# A helical minibinder against the phosphohistidine phosphatase SixA

The starting design was a 68-residue minibinder that laid its first two helices against SixA, a phosphohistidine phosphatase from an unclassified Kangiella. Every structure and binding effect described here was predicted by computation, not measured.

Target sequence, possibly one domain of the protein: MIIRIMRHGDAPLISGQRQLSDTGIAEAGAMAQWLSSRQSFQAMLVSPLLRAQQTANEIESVTKSQYIRLDENLLKPESDPRIATSYFEALEYSSILLVSHMPLVVNLLEAWLPGQGRYFPTAAVAELEISERGVKLLSFTSPANIDSSL

Starting binder: QEERERYRFRRFKRIVRAYFDIYEKPKSESSKTYRKYLKHVEKLLEKLFKKNPKFRELFLKLLKAAFF

Here is the predicted structure of the unmutated complex.
């Protein structure tokens, strides 16, 4: 099973609401191009918060593969990482993209890979493989290091 | 076949883990929030039990061991 954990793009307060900046849109677009070069996913699960929804919109505008987009309350910033990881592993998908927030993205990475939790730059993606042999970190990629992640 | 049986048992373990993690969440206000997730995991279990009746008996034994 392949799981990709993504933090939303840069999302300052704009007109009283956290939403993607021009930088956040550009970050999401860059990572969507990078995601297009990876093995495709069957589903994109997205936090219901605007900044995550806008990040997912940019991903859809760039990616050409077929997948299901679903809103997922377990991807809100304060969600329980133990329940979230167990639930996502129980789903019938072989590959998923999760669009979420700090601190949850750190807590998901730490829960799947103890000792590997780390700060996520905006739009950063942690790519994991879950198999009979355990969980492996395949890559940790951000807009700043796309070329070095290969 | 042996690979197919190992795959089904891995599915069973993953779904059972999700069931217990959600079920054992404190029964406070958040229990309503997780009810839909527990119901979905129960559907996944029933789908698996329909194809593999021995997993239903194993799940019932796990429930008894966890609570009695």
């Amino acid at each position: 099973m392949i799981i990709r954990i993504m933090r939303h793009g840069d999302a300052p307060l704009i007109s009283g609401q956290r939403q993607l900046s021009d930088t956040g849109i550009a970050e999401a677009g860059a990572m969507a191009q990078w995601l297009s070069s990876r093995q495709s996913f069957q589903a994109m699960l997205v936090s219901p918060l605007l900044r995550a929804q806008q990040t997912a919109n940019e991903i859809e505008s760039v990616t050409k593969s077929q997948y299901i987009r679903l809103d997922e309350n377990l991807l809100k910033p304060e969600s329980d990482p133990r329940i979230a990881t167990s639930y996502f592993e129980a789903l019938e998908y072989s590959s998923i993209l999760l669009v979420s927030h700090m601190p949850l993205v750190v807590n998901l990475l730490e829960a799947w890979l103890p000792g590997q939790g780390r700060y996520f730059p905006t739009a950063a993606v942690a790519e994991l493989e879950i198999s009979e042999r355990g969980v492996k970190l395949l890559s940790f990629t951000s807009p700043a290091n796309i070329d070095s992640s290969l | 076949q042996e690979e197919r049986e190992r795959y089904r048992f891995r599915r069973f373990k993953r779904i059972v883990r999700a069931y217990f993690d959600i079920y054992e969440k404190p029964k406070s206000e958040s229990s309503k929030t997780y009810r839909k997730y527990l119901k979905h995991v129960e559907k996944l279990l029933e789908k698996l039990f329909k194809k593999n009746p021995k997993f239903r008996e194993l799940f019932l034994k796990l429930l008894k061991a966890a609570f009695f």

Both binder helices met the target helix that carries R82, I83, S86, Y87, E89 and A90. From helix 1, R14 and R17 engaged target E89, A18 and D21 sat against target S86, and R11 hydrogen-bonded to the backbone of target A90 and L91. Binder R10, D21 and K25 formed salt bridges with target E132, R82 and D80, respectively. From helix 2, Y34 rested on target I83, while Y37, H40 and V41 gathered around target Y87, and L44 and K47 met target E92.

Each candidate was made from, and compared with, the best design so far, called the reference.

## Helix 1 and the two flanks of the site

The R14I variant was one to drop, predicted to bind the target far worse. Arginine had lain against target E89, whereas the isoleucine variant could not be placed reliably on the target. A short, branched hydrocarbon was probably a poor replacement for a long, positive side chain beside a glutamate.

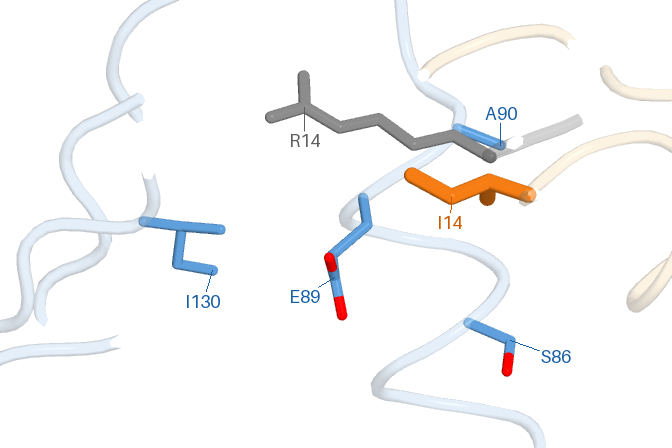
R14I laid onto the earlier design's pose, with the old side chain in gray, the new one in orange, and target S86, E89, A90 and I130 in blue. Throughout, dashed lines are the polar contacts of just the one model drawn; some don't hold up in repeat predictions, and the text doesn't count them.

The P26L substitution enhanced predicted affinity and entered the reference. Neither residue, at the end of helix 1, kept any steady contact with the target, so the contacts did not explain the gain. Leucine may have suited the local backbone better than rigid proline.

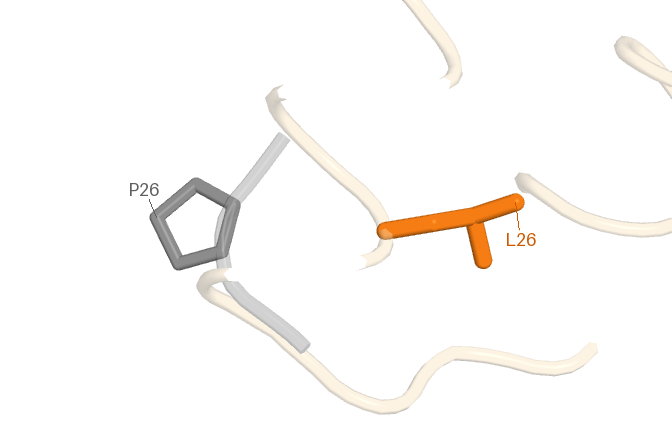
P26L, with the old binder laid onto the new pose and no target residue near enough to draw.

Once R10W/Y37A was adopted, the binder was predicted to bind more tightly, and this candidate became the reference. W10 gave up arginine's salt bridge with target E132 but spread its broad ring across target I130, S131 and E132. A37 stayed against target Y87 while losing tyrosine's contacts with target E72 and L74.

The neighbours shifted too. The salt bridge with target E89 passed from binder R17 to R14, and hydrogen bonds appeared from R11 to the backbone of target E89 and from T33 to target N73. Some packing by R11 and D21 was lost. Either substitution, or both, could have produced the benefit.

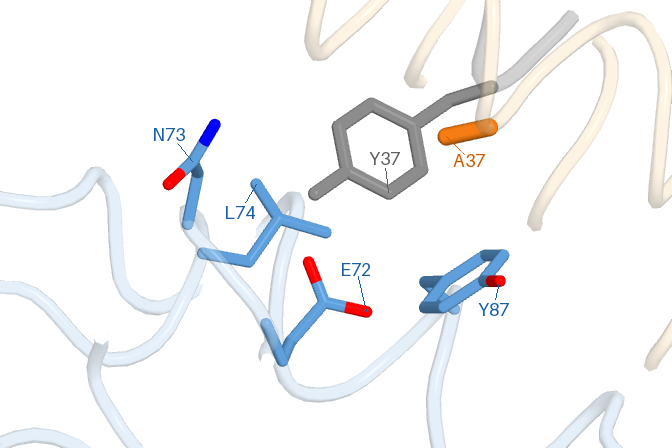
Y37A beside target E72, N73, L74 and Y87.

## Along the central target helix

I'd call R14H/Y34I a loser for predicted binding, by a wide margin. H14 hydrogen-bonded to target E89 but lacked arginine's salt bridge and packing, and I34 only grazed target L74 and I83, where tyrosine had rested firmly. New contacts from R11 to target A90 and from I22 to target Y87 did not compensate. Both replacements seemed too short for their jobs, though their effects could not be separated.

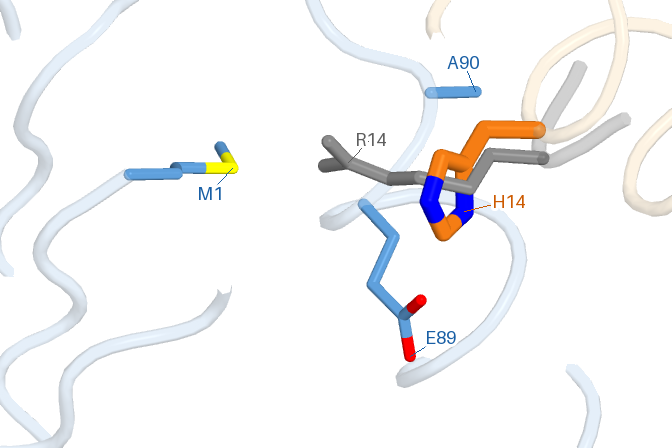
R14H with target M1, E89 and A90.

The A18F/I22F/K47Y variant was dropped, with far worse computed binding. In the reference, A18 sat against target S86, I22 brushed target I83 and Y87, and K47 paired with target E92. No dependable bound arrangement emerged for the candidate. The phenyl rings may have crowded the target helix, and tyrosine removed a positive charge facing a glutamate.

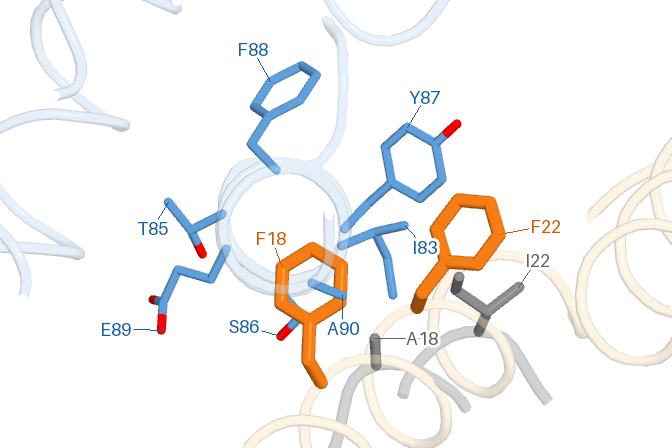
A18F and I22F laid onto the earlier design's pose, near target I83, S86, Y87 and A90.

The T33S/H40F substitutions reduced predicted affinity. S33 kept the hydrogen bond to target N73 but, without threonine's methyl group, no longer nestled against target N73 and L74. F40 touched target Y87 and L91 but could not make histidine's hydrogen bond to Y87. Binder K25 gained packing against target D80, which was evidently not enough to offset the cost of one or both changes.

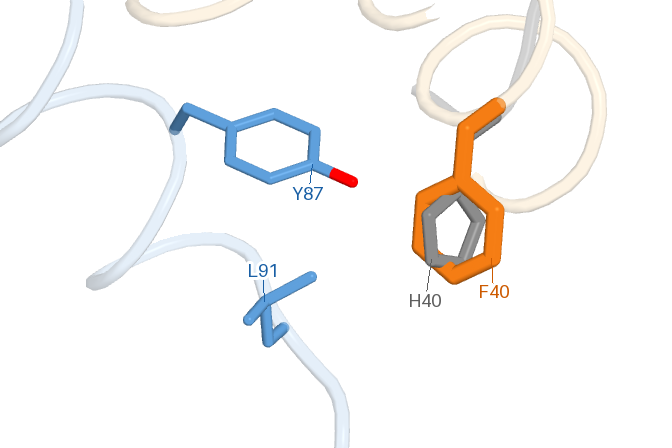
H40F next to target Y87 and L91.

With R17K/K25A/K61E in place, the modelled binder held the target more tightly, and all three substitutions were carried forward. K17 hydrogen-bonded to target S86, which arginine had only skimmed. A25 remained against target I83 without the salt bridge to target D80, so that bridge appeared dispensable here. Position 61, on helix 3, had no lasting target contact before or after. The new hydrogen bond may have helped, but no substitution was tested alone.

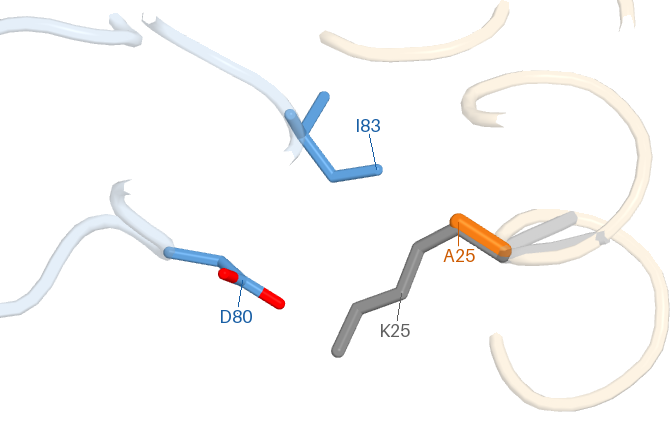
K25A with target D80 and I83.

I'd call A25G/L44F a heavy loser for predicted binding. Glycine retained only a trace of alanine's contact with target I83, and its flexibility tends to destabilize helices. F44 reached target A90 and L91 as well as E92, leucine's partner, while a salt bridge from binder R6 to target E132 disappeared. Wider contact at one position did not ensure a better interface.

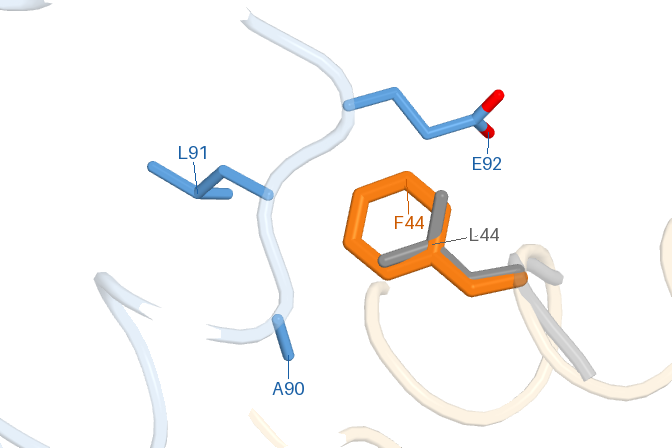
L44F beside target A90, L91 and E92.

The W10I/A18F/K47H variant was a drop, expected to bind far worse. It found no trustworthy position on the target, so its new contacts were unknown. It removed the tryptophan covering target I130, S131 and E132, enlarged the alanine facing target S86, and replaced the lysine paired with target E92 by a mostly uncharged histidine. Any of these could have hurt.

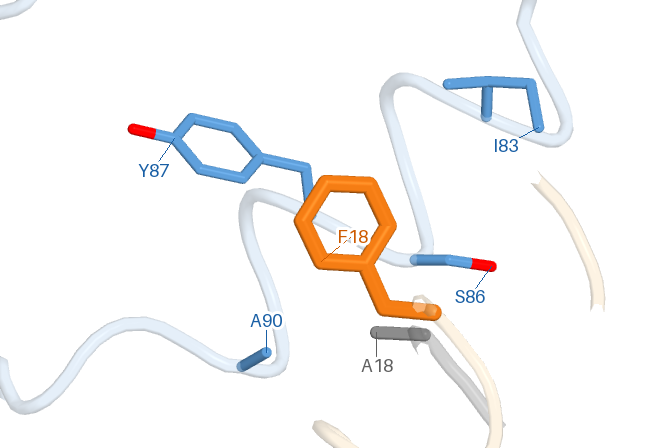
A18F among target I83, S86, Y87 and A90.

The R14G/A18Y/L44T substitutions sharply reduced predicted affinity. The old residues had leaned on target E89, S86 and E92, respectively, and the candidate's placement was too uncertain to read. Losing arginine fitted the earlier R14I result, although a bulky ring at 18 and a smaller, polar residue at 44 may have added to the damage.

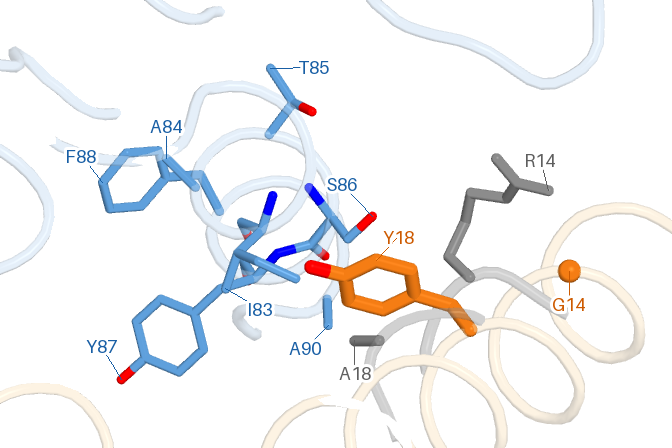
A18Y and R14G laid onto the earlier design's pose, with target residues including I83, S86, Y87 and A90.

## Around target Y87 and I83

Once H40Y was introduced, the binder was predicted to bind more loosely. Like phenylalanine before it, tyrosine lay against target Y87 and L91 without histidine's hydrogen bond to Y87, and binder K47 lost its packing against target E92. Here position 40 alone was responsible, but this candidate could not distinguish the missing bond from the added bulk.

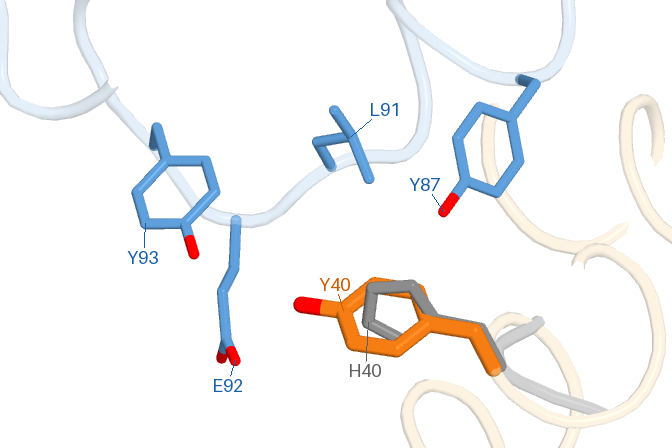
H40Y with target Y87, L91, E92 and Y93.

I'd count Y34D/H40L as a large loss for computed binding. Y34 had covered target L74 and I83, and H40 had engaged target Y87; with both replaced, no convincing complex was obtained. Putting a short, charged aspartate against hydrophobic side chains was a plausible cause, since burying a charge is costly, but leucine's share was unknown.

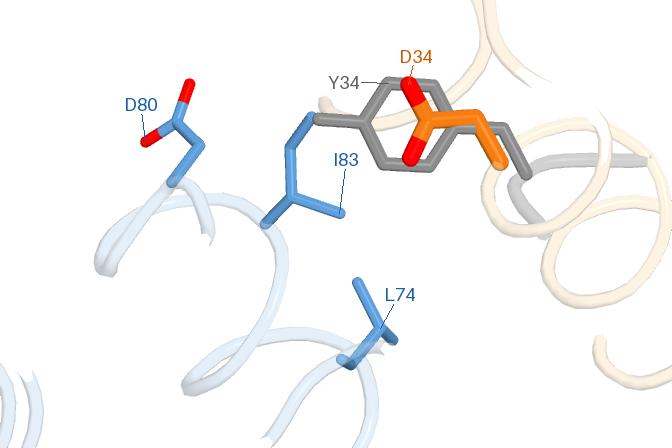
Y34D near target L74, D80 and I83.

The R14F/A18V/A25F variant was discarded, its predicted binding far worse. The reference used these positions to touch target E89, S86 and I83, whereas the candidate had no well-defined binding position. Every candidate that enlarged A18 had ended this way, suggesting little room beside target S86, although each also carried other substitutions.

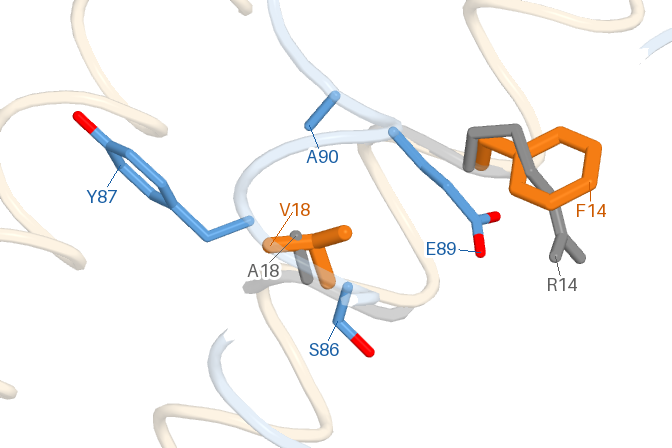
A18V and R14F with target S86, Y87, E89 and A90.

## The target's L91–E92 loop and the helix before it

The I15A/L44I/K47R substitutions enhanced predicted affinity and together formed the new reference. I44 added target L91 to leucine's contact with E92, and R47 preserved both the packing and the salt bridge with target E92. A15 largely withdrew from target A90, where isoleucine had rested. The branching of I44 may have fitted the loop better, but the gain belonged to the set.

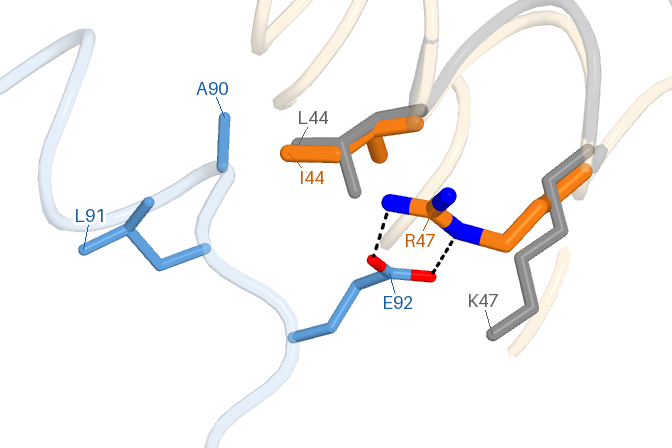
L44I and K47R beside target A90, L91 and E92.

With D21E/I44L, the modelled binder held the target far more loosely. E21 still hydrogen-bonded to target S86 but lost aspartate's packing there and its salt bridge with target R82. Binder K17 also lost its hydrogen bond to target S86, and A25 its contact with target I83. L44 kept target L91 and E92 and added A90. Because leucine had served in earlier references and the losses clustered around position 21, glutamate's extra length was the likelier cause.

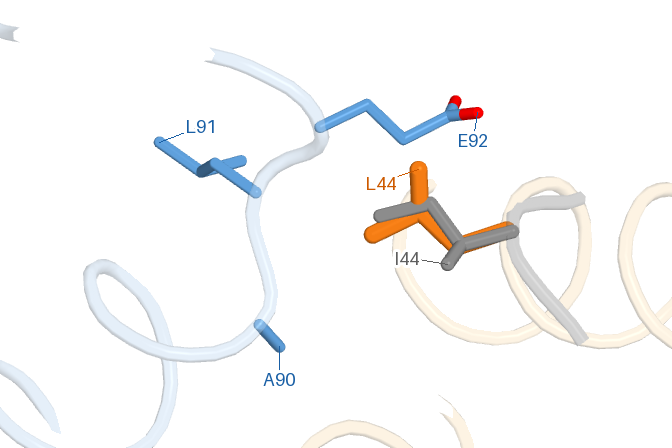
I44L with target A90, L91 and E92.

I'd call V16A/H40T/F59L a loser for predicted binding. T40 stayed against target Y87 without the hydrogen bond, and binder D21 lost its salt bridge with target R82. Positions 16 and 59 made no persistent target contact in either form, so any effect of shrinking them was presumably indirect, perhaps through the binder's own packing.

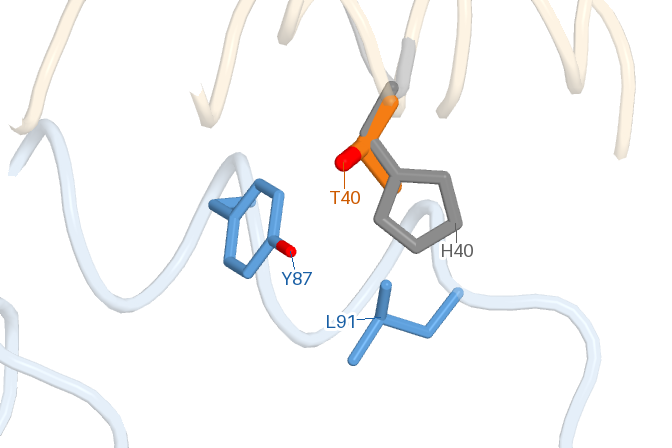
H40T next to target Y87 and L91.

The R14Y variant was one to drop, predicted to bind worse. Tyrosine lay against target E89 and reached target I130, but could not reproduce arginine's salt bridge, and binder R11 lost its hydrogen bond to the backbone of target A90. Aromatic surface apparently could not stand in for a positive charge here.

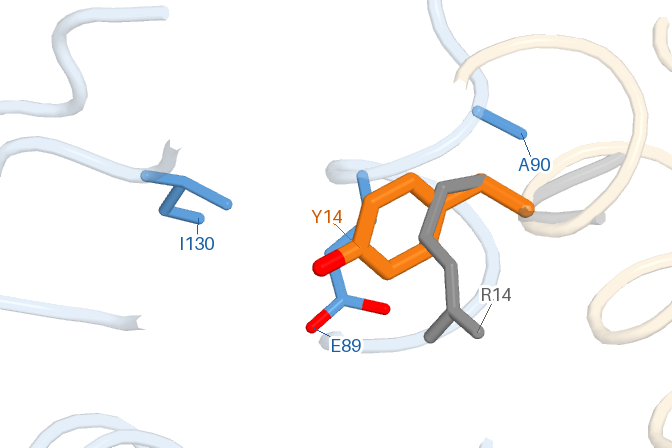
R14Y among target E89, A90 and I130.

The H40T/L48I substitutions were about neutral for predicted affinity, and the reference stayed as it was. Threonine again kept contact with target Y87 while giving up the hydrogen bond. Neither leucine nor isoleucine at 48 touched the target consistently.

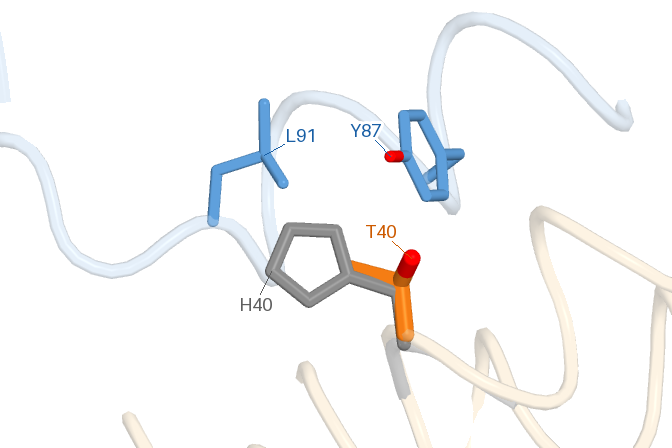
H40T, from the H40T/L48I candidate, with target Y87 and L91.

With H40T alone, the binder was predicted to bind much as before, so histidine was retained. Resting against target Y87 seemed sufficient without the hydrogen bond. That pointed to bulk as the likelier problem with the larger rings at 40, though they were tried in earlier references. It also implicated V16A, F59L or their combination with threonine in the V16A/H40T/F59L loss.

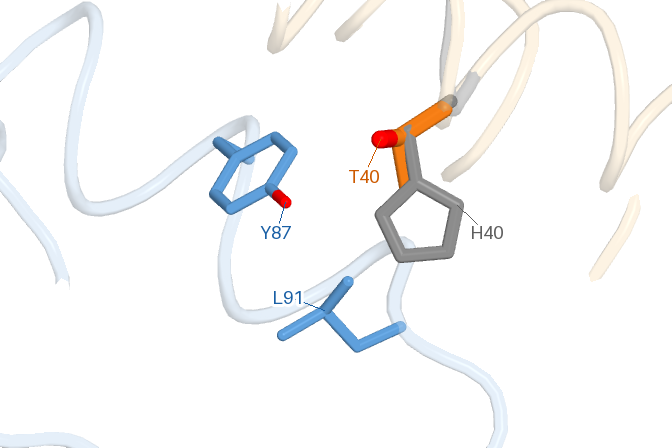
H40T alone, beside target Y87 and L91.

## What this surface asks of a binder

The best design overall was the I15A/L44I/K47R candidate, which carried R10W/I15A/R17K/K25A/P26L/Y37A/L44I/K47R/K61E relative to the start. Its predicted binding was far better than the starting design's, and its interface was modelled with confidence.

Final binder: QEERERYRFWRFKRAVKAYFDIYEALKSESSKTYRKALKHVEKILERLFKKNPKFRELFLELLKAAFF

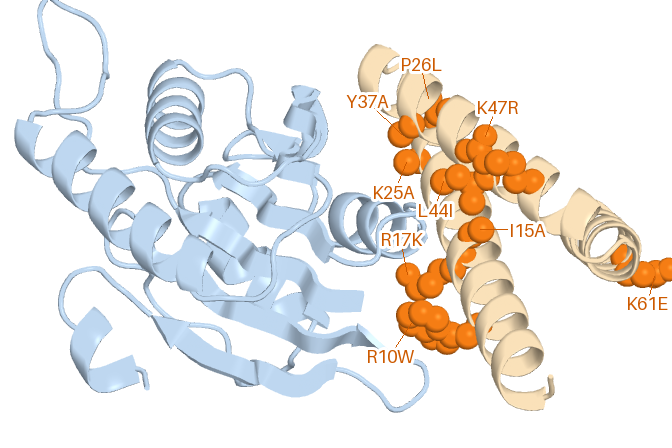
The whole final complex, with the target in pale blue, the binder in pale orange, and side chains that differ from the start as orange spheres.

On helix 1, the predictions favored arginine at 14 to pair with target E89, the preference best supported by single substitutions. Combined substitutions pointed to a small alanine at 18 against target S86, a short aspartate at 21 for target R82 and S86, and a broad tryptophan at 10 over target I130 through E132. Around these, R6 paired with target E132, R11 bonded to the target backbone, K17 bonded to target S86, and alanine sufficed at 25 against target I83. Leucine was preferred to proline at 26, away from the target.

On helix 2, the predictions favored T33 and Y34 over the patch formed by target N73, L74 and I83, and modest side chains around target Y87: A37, V41, and histidine or threonine at 40. At the target's L91–E92 loop they favored an aliphatic residue at 44 and a positive one at 47, isoleucine and arginine in the best design.

The predictions argued against replacing R14 or putting a larger aromatic ring at 40. With less certainty, because the changes came in groups, they also argued against enlarging A18, lengthening D21, shortening Y34, and trimming the hydrophobic residues at binder positions 16 and 59.